The target is DNA-directed RNA polymerase sigma-70 factor from Fulvitalea axinellae, or a domain of it: MLTNLVSIEKLRAGDIQLFERIVNEYHSRIVYFSKEYLGDEEEAREVAQDTFVKLWEKRETLADDSRLDAYLFALAKHFSIMRLRKRKSRKTYEDYLRHQLNTSLNMEALTNPAAQLAFNETDQRIQDLIDSMPKQRRAVFLLSRKEGLKYAEISEKMGISVKTVEGHMGKALKLLRESLKDLVT

The starting binder is: MKLVKKVLIKVFGKDNPLVQYLLAIFDDDDDDEEFEEILIKVIFYLASPKLRKNLEDYFRIIGKQKGIDEEITEKHAKLLRKLRKKEEEEEQ

Co-folded model of the target and the binder:
Amino acid sequence: MLTNLVSIEKLRAGDIQLFERIVNEYHSRIVYFSKEYLGDEEEAREVAQDTFVKLWEKRETLADDSRLDAYLFALAKHFSIMRLRKRKSRKTYEDYLRHQLNTSLNMEALTNPAAQLAFNETDQRIQDLIDSMPKQRRAVFLLSRKEGLKYAEISEKMGISVKTVEGHMGKALKLLRESLKDLVT
Amino acid sequence: MKLVKKVLIKVFGKDNPLVQYLLAIFDDDDDDEEFEEILIKVIFYLASPKLRKNLEDYFRIIGKQKGIDEEITEKHAKLLRKLRKKEEEEEQ
């Protein structure tokens, strides 16, 4: 029954008390309507907020014979459809990226000249550092990280204490990690 | 570090010798934030300009696929966005 009591002329003039009554009358109805499109109550409440903000902003353009209820639900429909379109566009982009991940990204270093240079430089840096290690330290590192031996197994194989194995690994990893840090700093 | 290693493997390939070295270098430091950041920066350094634009989204996609905590995923994505922005500023 509120529509029969609503003066479009008063709304156009900026009657805030009338505007608040309109919000109170229609808010739940707009949320329910928008939820039928969106399936999410939080988004539906955001649409309702956008709807009433737009009503206030455009109040001066309303014709005297305008149906307020029709106008409000048209706005809510418009904002709901805009949100659905944004969801679809994002999902399509994500599906595209997921397809790229599954089909061809591991060829990156093989097909891009700048990436090939970065790969070759990084690989050479690591190999040079490993080759520069003292012979015993290099052996400990390779047995641990390429052969997968535990420190106790390395200790037994090489005839050195577990503490010595730990010392060699600590120094090897520190050297390699600091070199990579310098490379990317 | 679990997500970072998964991205490294997915993007560059498990059989890539450099990938194997990088995994070996960081094998036992899954919870060290400094080394995690270094490895993310290495991934960015190795990536072509085209791949760099998408790394943030690839971390999110792989993190979601592998059940990684969204907080960890967003932390990595934030670092990648910062690196991308710095690169764009240097191109100016």
């Amino acid at each position: 029954m509120l529509t029969n009591l609503v003066s479009i002329e008063k709304l156009r003039a900026g009657d805030i008390q009338l505007f608040e009554r309109i919000v109170n009358e229609y808010h739940s109805r707009i949320v329910y309507f928008s939820k039928e499109y969106l399936g999410d109550e939080e988004e539906a409440r955001e649409v309702a907020q956008d709807t009433f903000v737009k009503l206030w902003e455009k109040r001066e353009t309303l014709a005297d014979d305008s149906r307020l209820d029709a106008y409000l639900f048209a706005l809510a429909k418009h904002f709901s459809i805009m949100r659905l379109r944004k969801r679809k566009s994002r999902k399509t982009y994500e599906d595209y990226l997921r397809h790229q991940l599954n089909t061809s990204l591991n060829m990156e270093a093989l097909t891009n000249p700048a990436a090939q240079l970065a790969f070759n430089e990084t690989d050479q840096r690591i190999q040079d550092l490993i080759d520069s290690m003292p012979k015993q330290r290099r052996a400990v590192f390779l047995l641990s990280r390429k052969e997968g031996l535990k420190y106790a197994e390395i200790s037994e194989k090489m005839g050195i204490s577990v503490k010595t194995v730990e010392g060699h690994m600590g120094k090897a990893l520190k050297l390699l990690r600091e070199s990579l840090k310098d490379l990317v700093t | 570090m679990k997500l970072v290693k998964k991205v490294l493997i997915k993007v560059f390939g498990k059989d890539n010798p450099l990938v194997q070295y990088l995994l070996a270098i960081f094998d036992d430091d899954d919870d060290d934030e400094e080394f995690e950041e270094i490895l993310i920066k290495v991934i960015f350094y190795l990536a072509s300009p085209k791949l760099r634009k998408n790394l943030e989204d690839y971390f999110r996609i792989i993190g979601k696929q592998k059940g990684i905590d969204e907080e960890i995923t967003e932390k990595h994505a934030k670092l990648l966005r910062k690196l991308r922005k710095k690169e764009e500023e240097e191109e100016q």

The site is mostly helical, running from Tyr93 through Phe119 to Val184, with oily patches bordered by charges such as Arg145 and Arg177. Residues named below from 93 upward are the target's; lower numbers are the binder's. All structures and shifts in binding are computed, not measured. Each mutant is built on the current lead, initially the starting binder, and compared with it.

Leu46 rests on Ala118 and Phe119, and Ile61 on Leu97 and Leu101. What follows from L46F with I61Y?

The pair is expected to hurt badly, and no reliable complex emerges. Either aromatic ring might crowd its site.

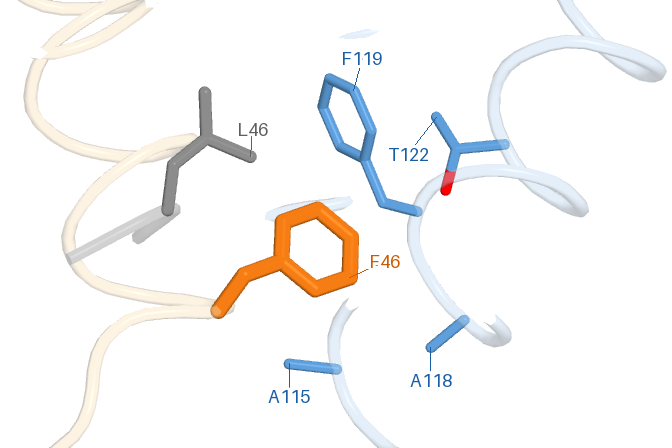
L46F beside Ala118 and Phe119, with the old side chain gray, the new one orange and target residues blue. These views use one predicted model apiece and draw its polar contacts as dashes; a bond that most other predictions lack is treated as absent in the text.

What if L46F comes instead with D29N, in a loop position without lasting target contact?

This mutant ranks far worse. Asn29 remains unengaged, while Phe46 adds Thr122 and Leu183, and nearby Tyr45 loses Glu121 and Val184. The larger ring may displace its neighbor.

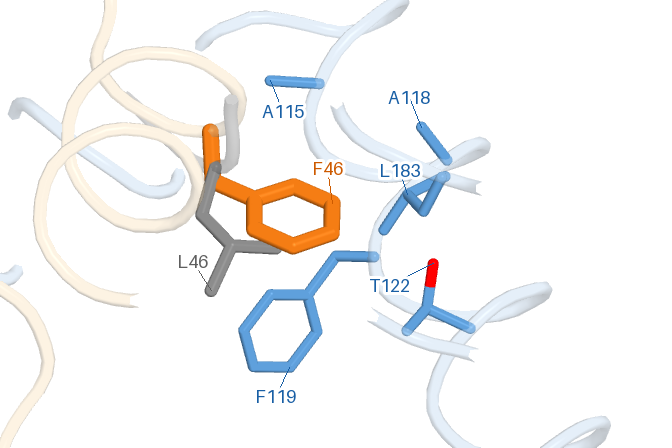
L46F with Ala118, Phe119, Thr122 and Leu183.

Tyr45 lies on Ala118, Leu183 and Val184 and hydrogen-bonds to Glu121; Tyr58 covers Leu97, Leu101 and Leu105 and hydrogen-bonds to Gln100. How do Y45K and Y58L fare?

They are predicted to be harmful. Lys45 keeps only Leu183, and Leu58 only Leu101. Neither seems able to replace a broad ring with a polar tip.

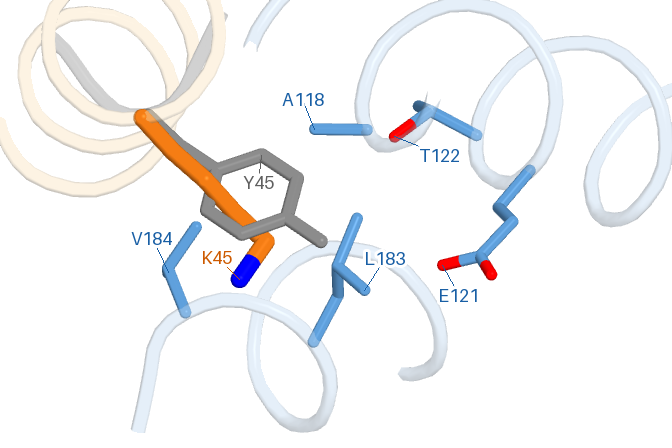
Y45K among Ala118, Glu121, Leu183 and Val184.

Phe26 leans on Arg177 and Leu180, whereas Ala47 has no regular partner. What do F26M and A47I do?

The calculation strongly disfavors them. The binder shifts, Met26 trades both contacts for a backbone hydrogen bond to Arg145, and Ile47 finds no partner. Tyr45 loses most of its contacts too. The Phe26 ring may help fix the binder's position.

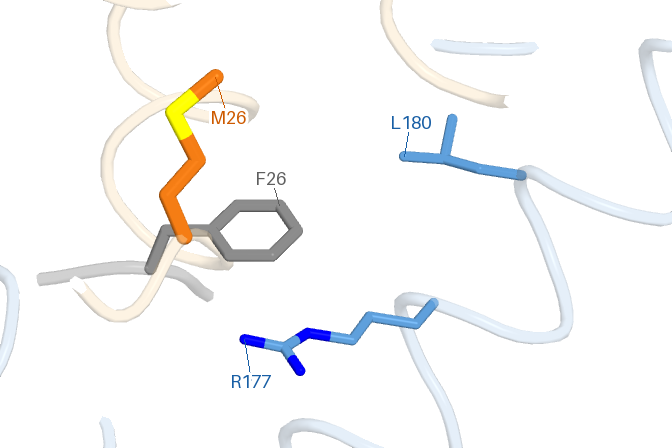
F26M next to Arg177 and Leu180.

Val42 sits against Leu180 and Val184, and Asp57 touches Leu97 and hydrogen-bonds to Tyr93. What about V42A with D57E?

The result is computed to be very unfavorable, with no dependable placement. Alanine could leave a hydrophobic gap, though the longer acid may also contribute.

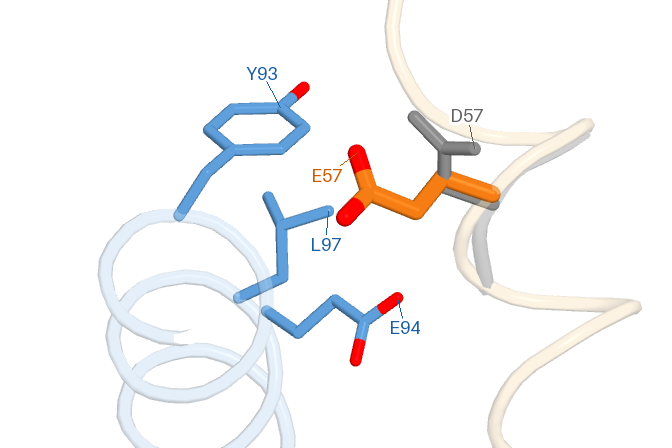
D57E, overlaid on the earlier pose, near Tyr93 and Leu97.

Lys10 hydrogen-bonds to Asn102 and, like Ile61, touches Leu101. How does K10L with I61R compare?

It ranks worse. Neither new residue holds a steady contact, and Asn54 and Asp57 come away from Leu97. Arginine's charge probably suits this leucine patch poorly.

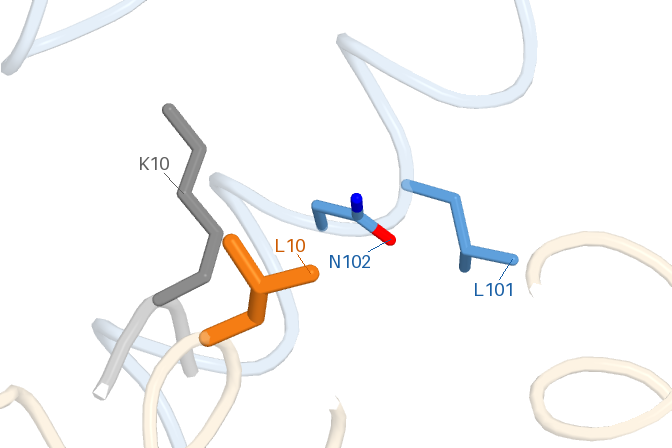
K10L alongside Leu101 and Asn102.

Leu18 meets Phe119 and Thr122, Ala24 meets Arg145, and Asp28 forms a salt bridge with Arg177. What happens with L18I, A24R and D28F?

The trio is expected to hurt greatly, and the model cannot settle on a complex. Adding a positive charge and removing an acid beside two target arginines plausibly creates repulsion.

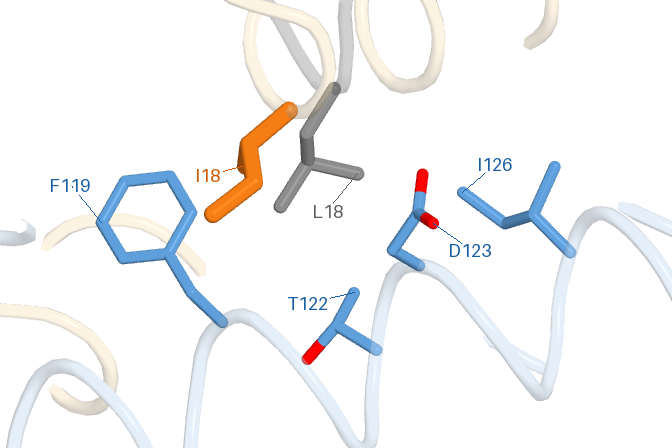
L18I, superimposed on the earlier pose, by Phe119 and Thr122.

Leu46 has its partners Ala118 and Phe119, while Leu51 only grazes Leu105 and Glu108. What comes of L46H and L51Q?

They are predicted to be very harmful, leaving no trustworthy pose. Both introduce polarity, and like phenylalanine, histidine may be the wrong shape for position 46.

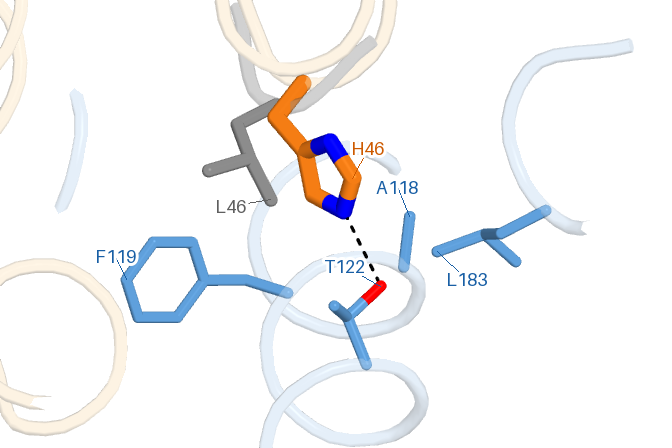
L46H facing Ala118 and Phe119.

Phe12 touches Phe119, Tyr21 spans Ile126, Ile130 and Lys146, and Asn54 hydrogen-bonds to Tyr93 beside Leu97. How do F12L, Y21L and N54F perform?

This mutant ranks much worse, and its placement is uncertain. Losing two rings and a hydrogen-bonding amide could all matter.

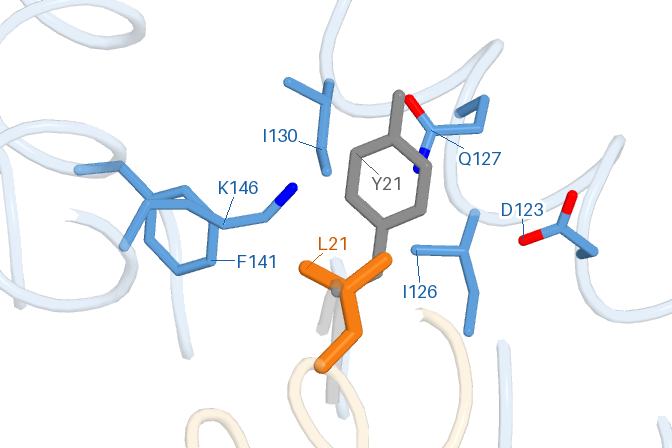
Y21L near Ile126, Ile130 and Lys146.

Ala24 touches Arg145 and bonds to it through the backbone, Phe35 lies along Arg177, and Lys41 rests on Val184. What is the effect of A24M, F35D and K41R?

The calculation favors them, and this mutant becomes the current lead. Met24 keeps the backbone bond and reaches Phe141 and Lys146, Asp35 forms a salt bridge with Arg177, and Arg41 stays on Val184. Fuller packing and better charge pairing are likely explanations, though no single change can be credited.

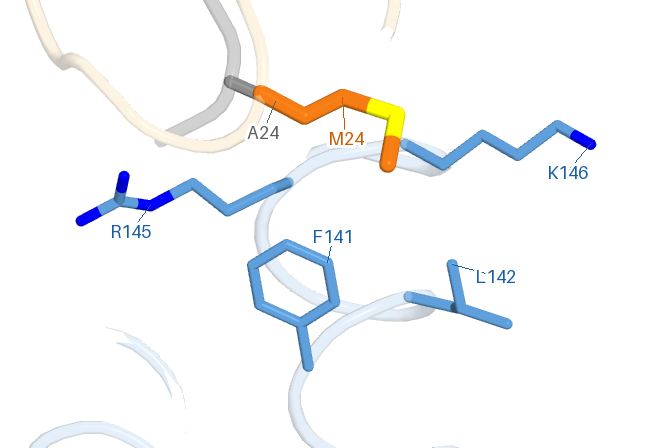
A24M with Phe141, Arg145 and Lys146.

Phe12 contacts Phe119, Phe26 contacts Arg177 and Leu180, and Asp30 now pairs with Arg177. What do F12I, F26I and D30L bring?

They are computed to be highly unfavorable, with no credible complex. Both rings have now been replaced twice with poor results, suggesting that they matter, although never tested alone.

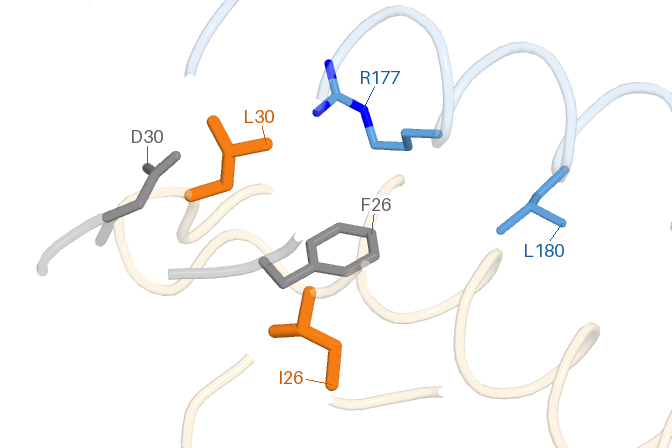
F26I and D30L beside Arg177 and Leu180.

Glu34 makes a salt bridge with Lys181, and Tyr45 still bridges Ala118, Glu121, Leu183 and Val184. How about E34D with Y45E?

These changes are expected to hurt. Asp34 loses the salt bridge, presumably being too short. Glu45 retains only Val184 and may be repelled by Glu121.

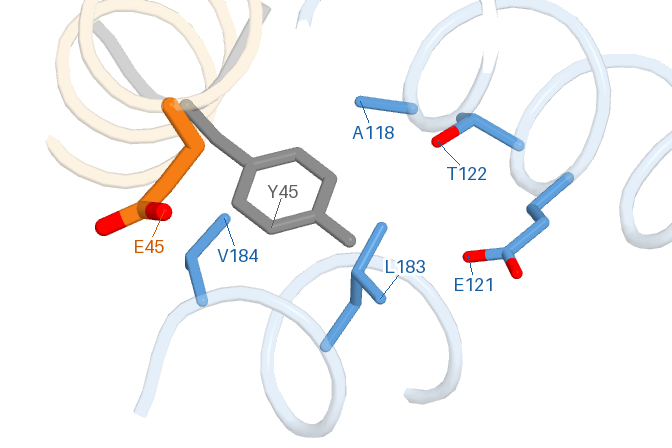
Y45E around Glu121, Leu183 and Val184.

Leu18 now touches Phe119, Thr122 and Asp123. What if E34D, at the Lys181 salt bridge, is paired with L18Q?

The mutant ranks far worse. Asp34 again lacks a partner, while Gln18 keeps all three contacts and adds a hydrogen bond to the Asp123 backbone. Since the previous E34D mutant suffers less, burying a polar amide here probably costs more than that bond repays.

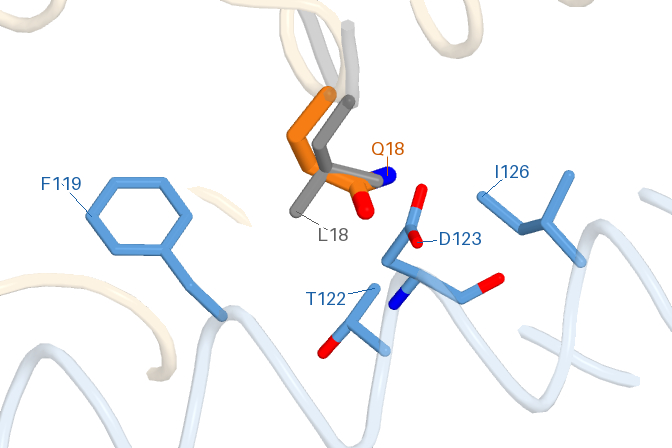
L18Q against Phe119, Thr122 and Asp123.

Leu18, Glu34 and Tyr45 engage the Phe119 patch, Lys181 and the surface around Glu121, respectively. Where do L18K, E34K and Y45F lead?

They are strongly disfavored by the calculation. Lys18 keeps Phe119 and bonds to Asn120 but leaves Thr122 and Asp123, and Phe12 loses Phe119. Lys34 has no partner, perhaps repelled by Lys181. Phe45 preserves the packing but lacks the hydroxyl that bonds to Glu121.

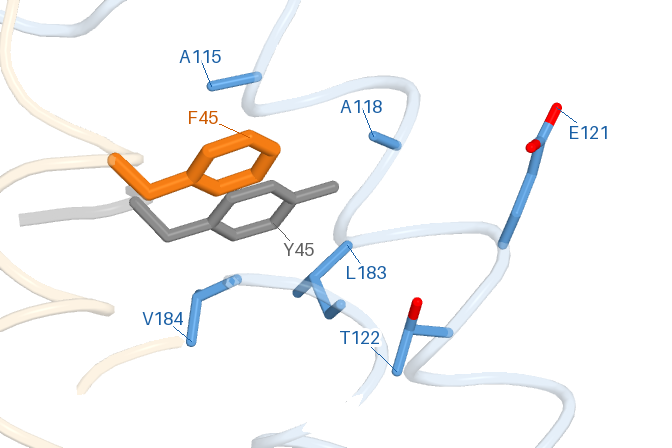
Y45F amid Ala118, Glu121, Leu183 and Val184.

In the current lead, Lys10 touches Leu101, and Ile61 touches Leu97 and Leu101. What do K10R and I61T do?

They are predicted to be harmless but no real gain, so the current lead stays. Arg10 moves to Asn102, Thr61 merely brushes Arg98, and Asp57 and Tyr58 leave Leu97. A new salt bridge from Asp30 to Arg145 may compensate, or this edge may accept a small residue more readily than tyrosine or arginine at 61.

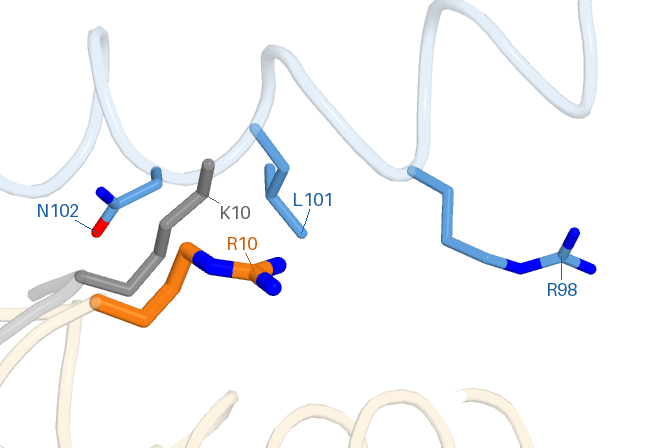
K10R near Arg98, Leu101 and Asn102.

Val11 rests on Leu105, and Leu18 on Phe119, Thr122 and Asp123. How do V11L and L18V turn out?

The pair is expected to help and is carried forward. Leu11 only skims Leu101, Leu105 and Asn106, Val18 keeps all three partners, and Asn16 regains Phe119. A compact hydrophobic residue at 18 may seat more easily, but the contacts do not clearly explain the gain.

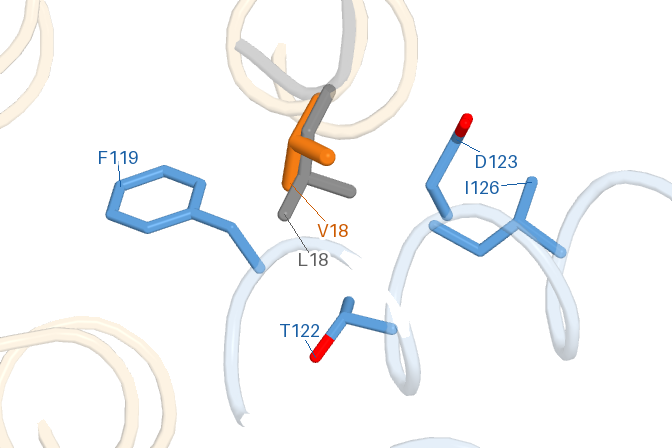
L18V by Phe119, Thr122 and Asp123.

The best design carries V11L, L18V, A24M, F35D and K41R, and ranks far better than the start, with a confidently predicted interface: MKLVKKVLIKLFGKDNPVVQYLLMIFDDDDDDEEDEEILIRVIFYLASPKLRKNLEDYFRIIGKQKGIDEEITEKHAKLLRKLRKKEEEEEQ

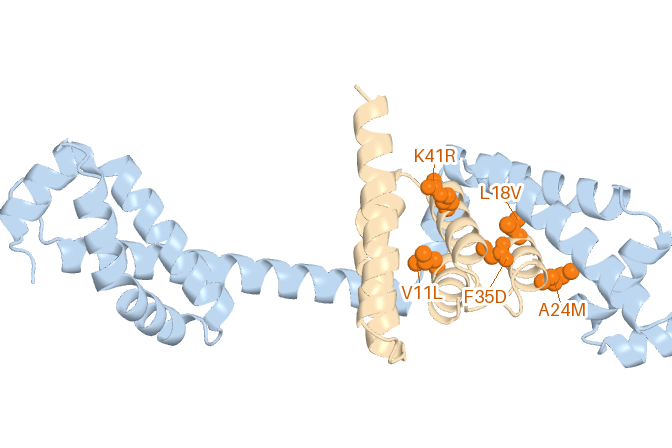
The final complex, with the target pale blue, the binder pale orange and side chains that differ from the start as orange spheres.

The predictions favor a hydrophobic center with matched charges around it, though every lesson comes from combined changes. Around the target's Phe119, they favor Phe12, a compact nonpolar residue at 18 and leucine at 46. They favor keeping Tyr21 on Ile126 and Ile130, Ile25 and Phe26 on Leu180, Val42 on Val184, Tyr45 with its bond to Glu121, and Tyr58 on Leu97 and Leu101. Near Phe141, position 24 appears to suit a long, uncharged side chain, while acids at 28, 34 and 35 complement Arg145, Lys181 and Arg177.

The calculations argue against rings at 46, polar residues at 18, charges at 45, bulky replacements at 61, removing the interface's central aromatics, and shortening or reversing the acid at 34. An extra contact or hydrogen bond is not enough on its own to improve predicted binding.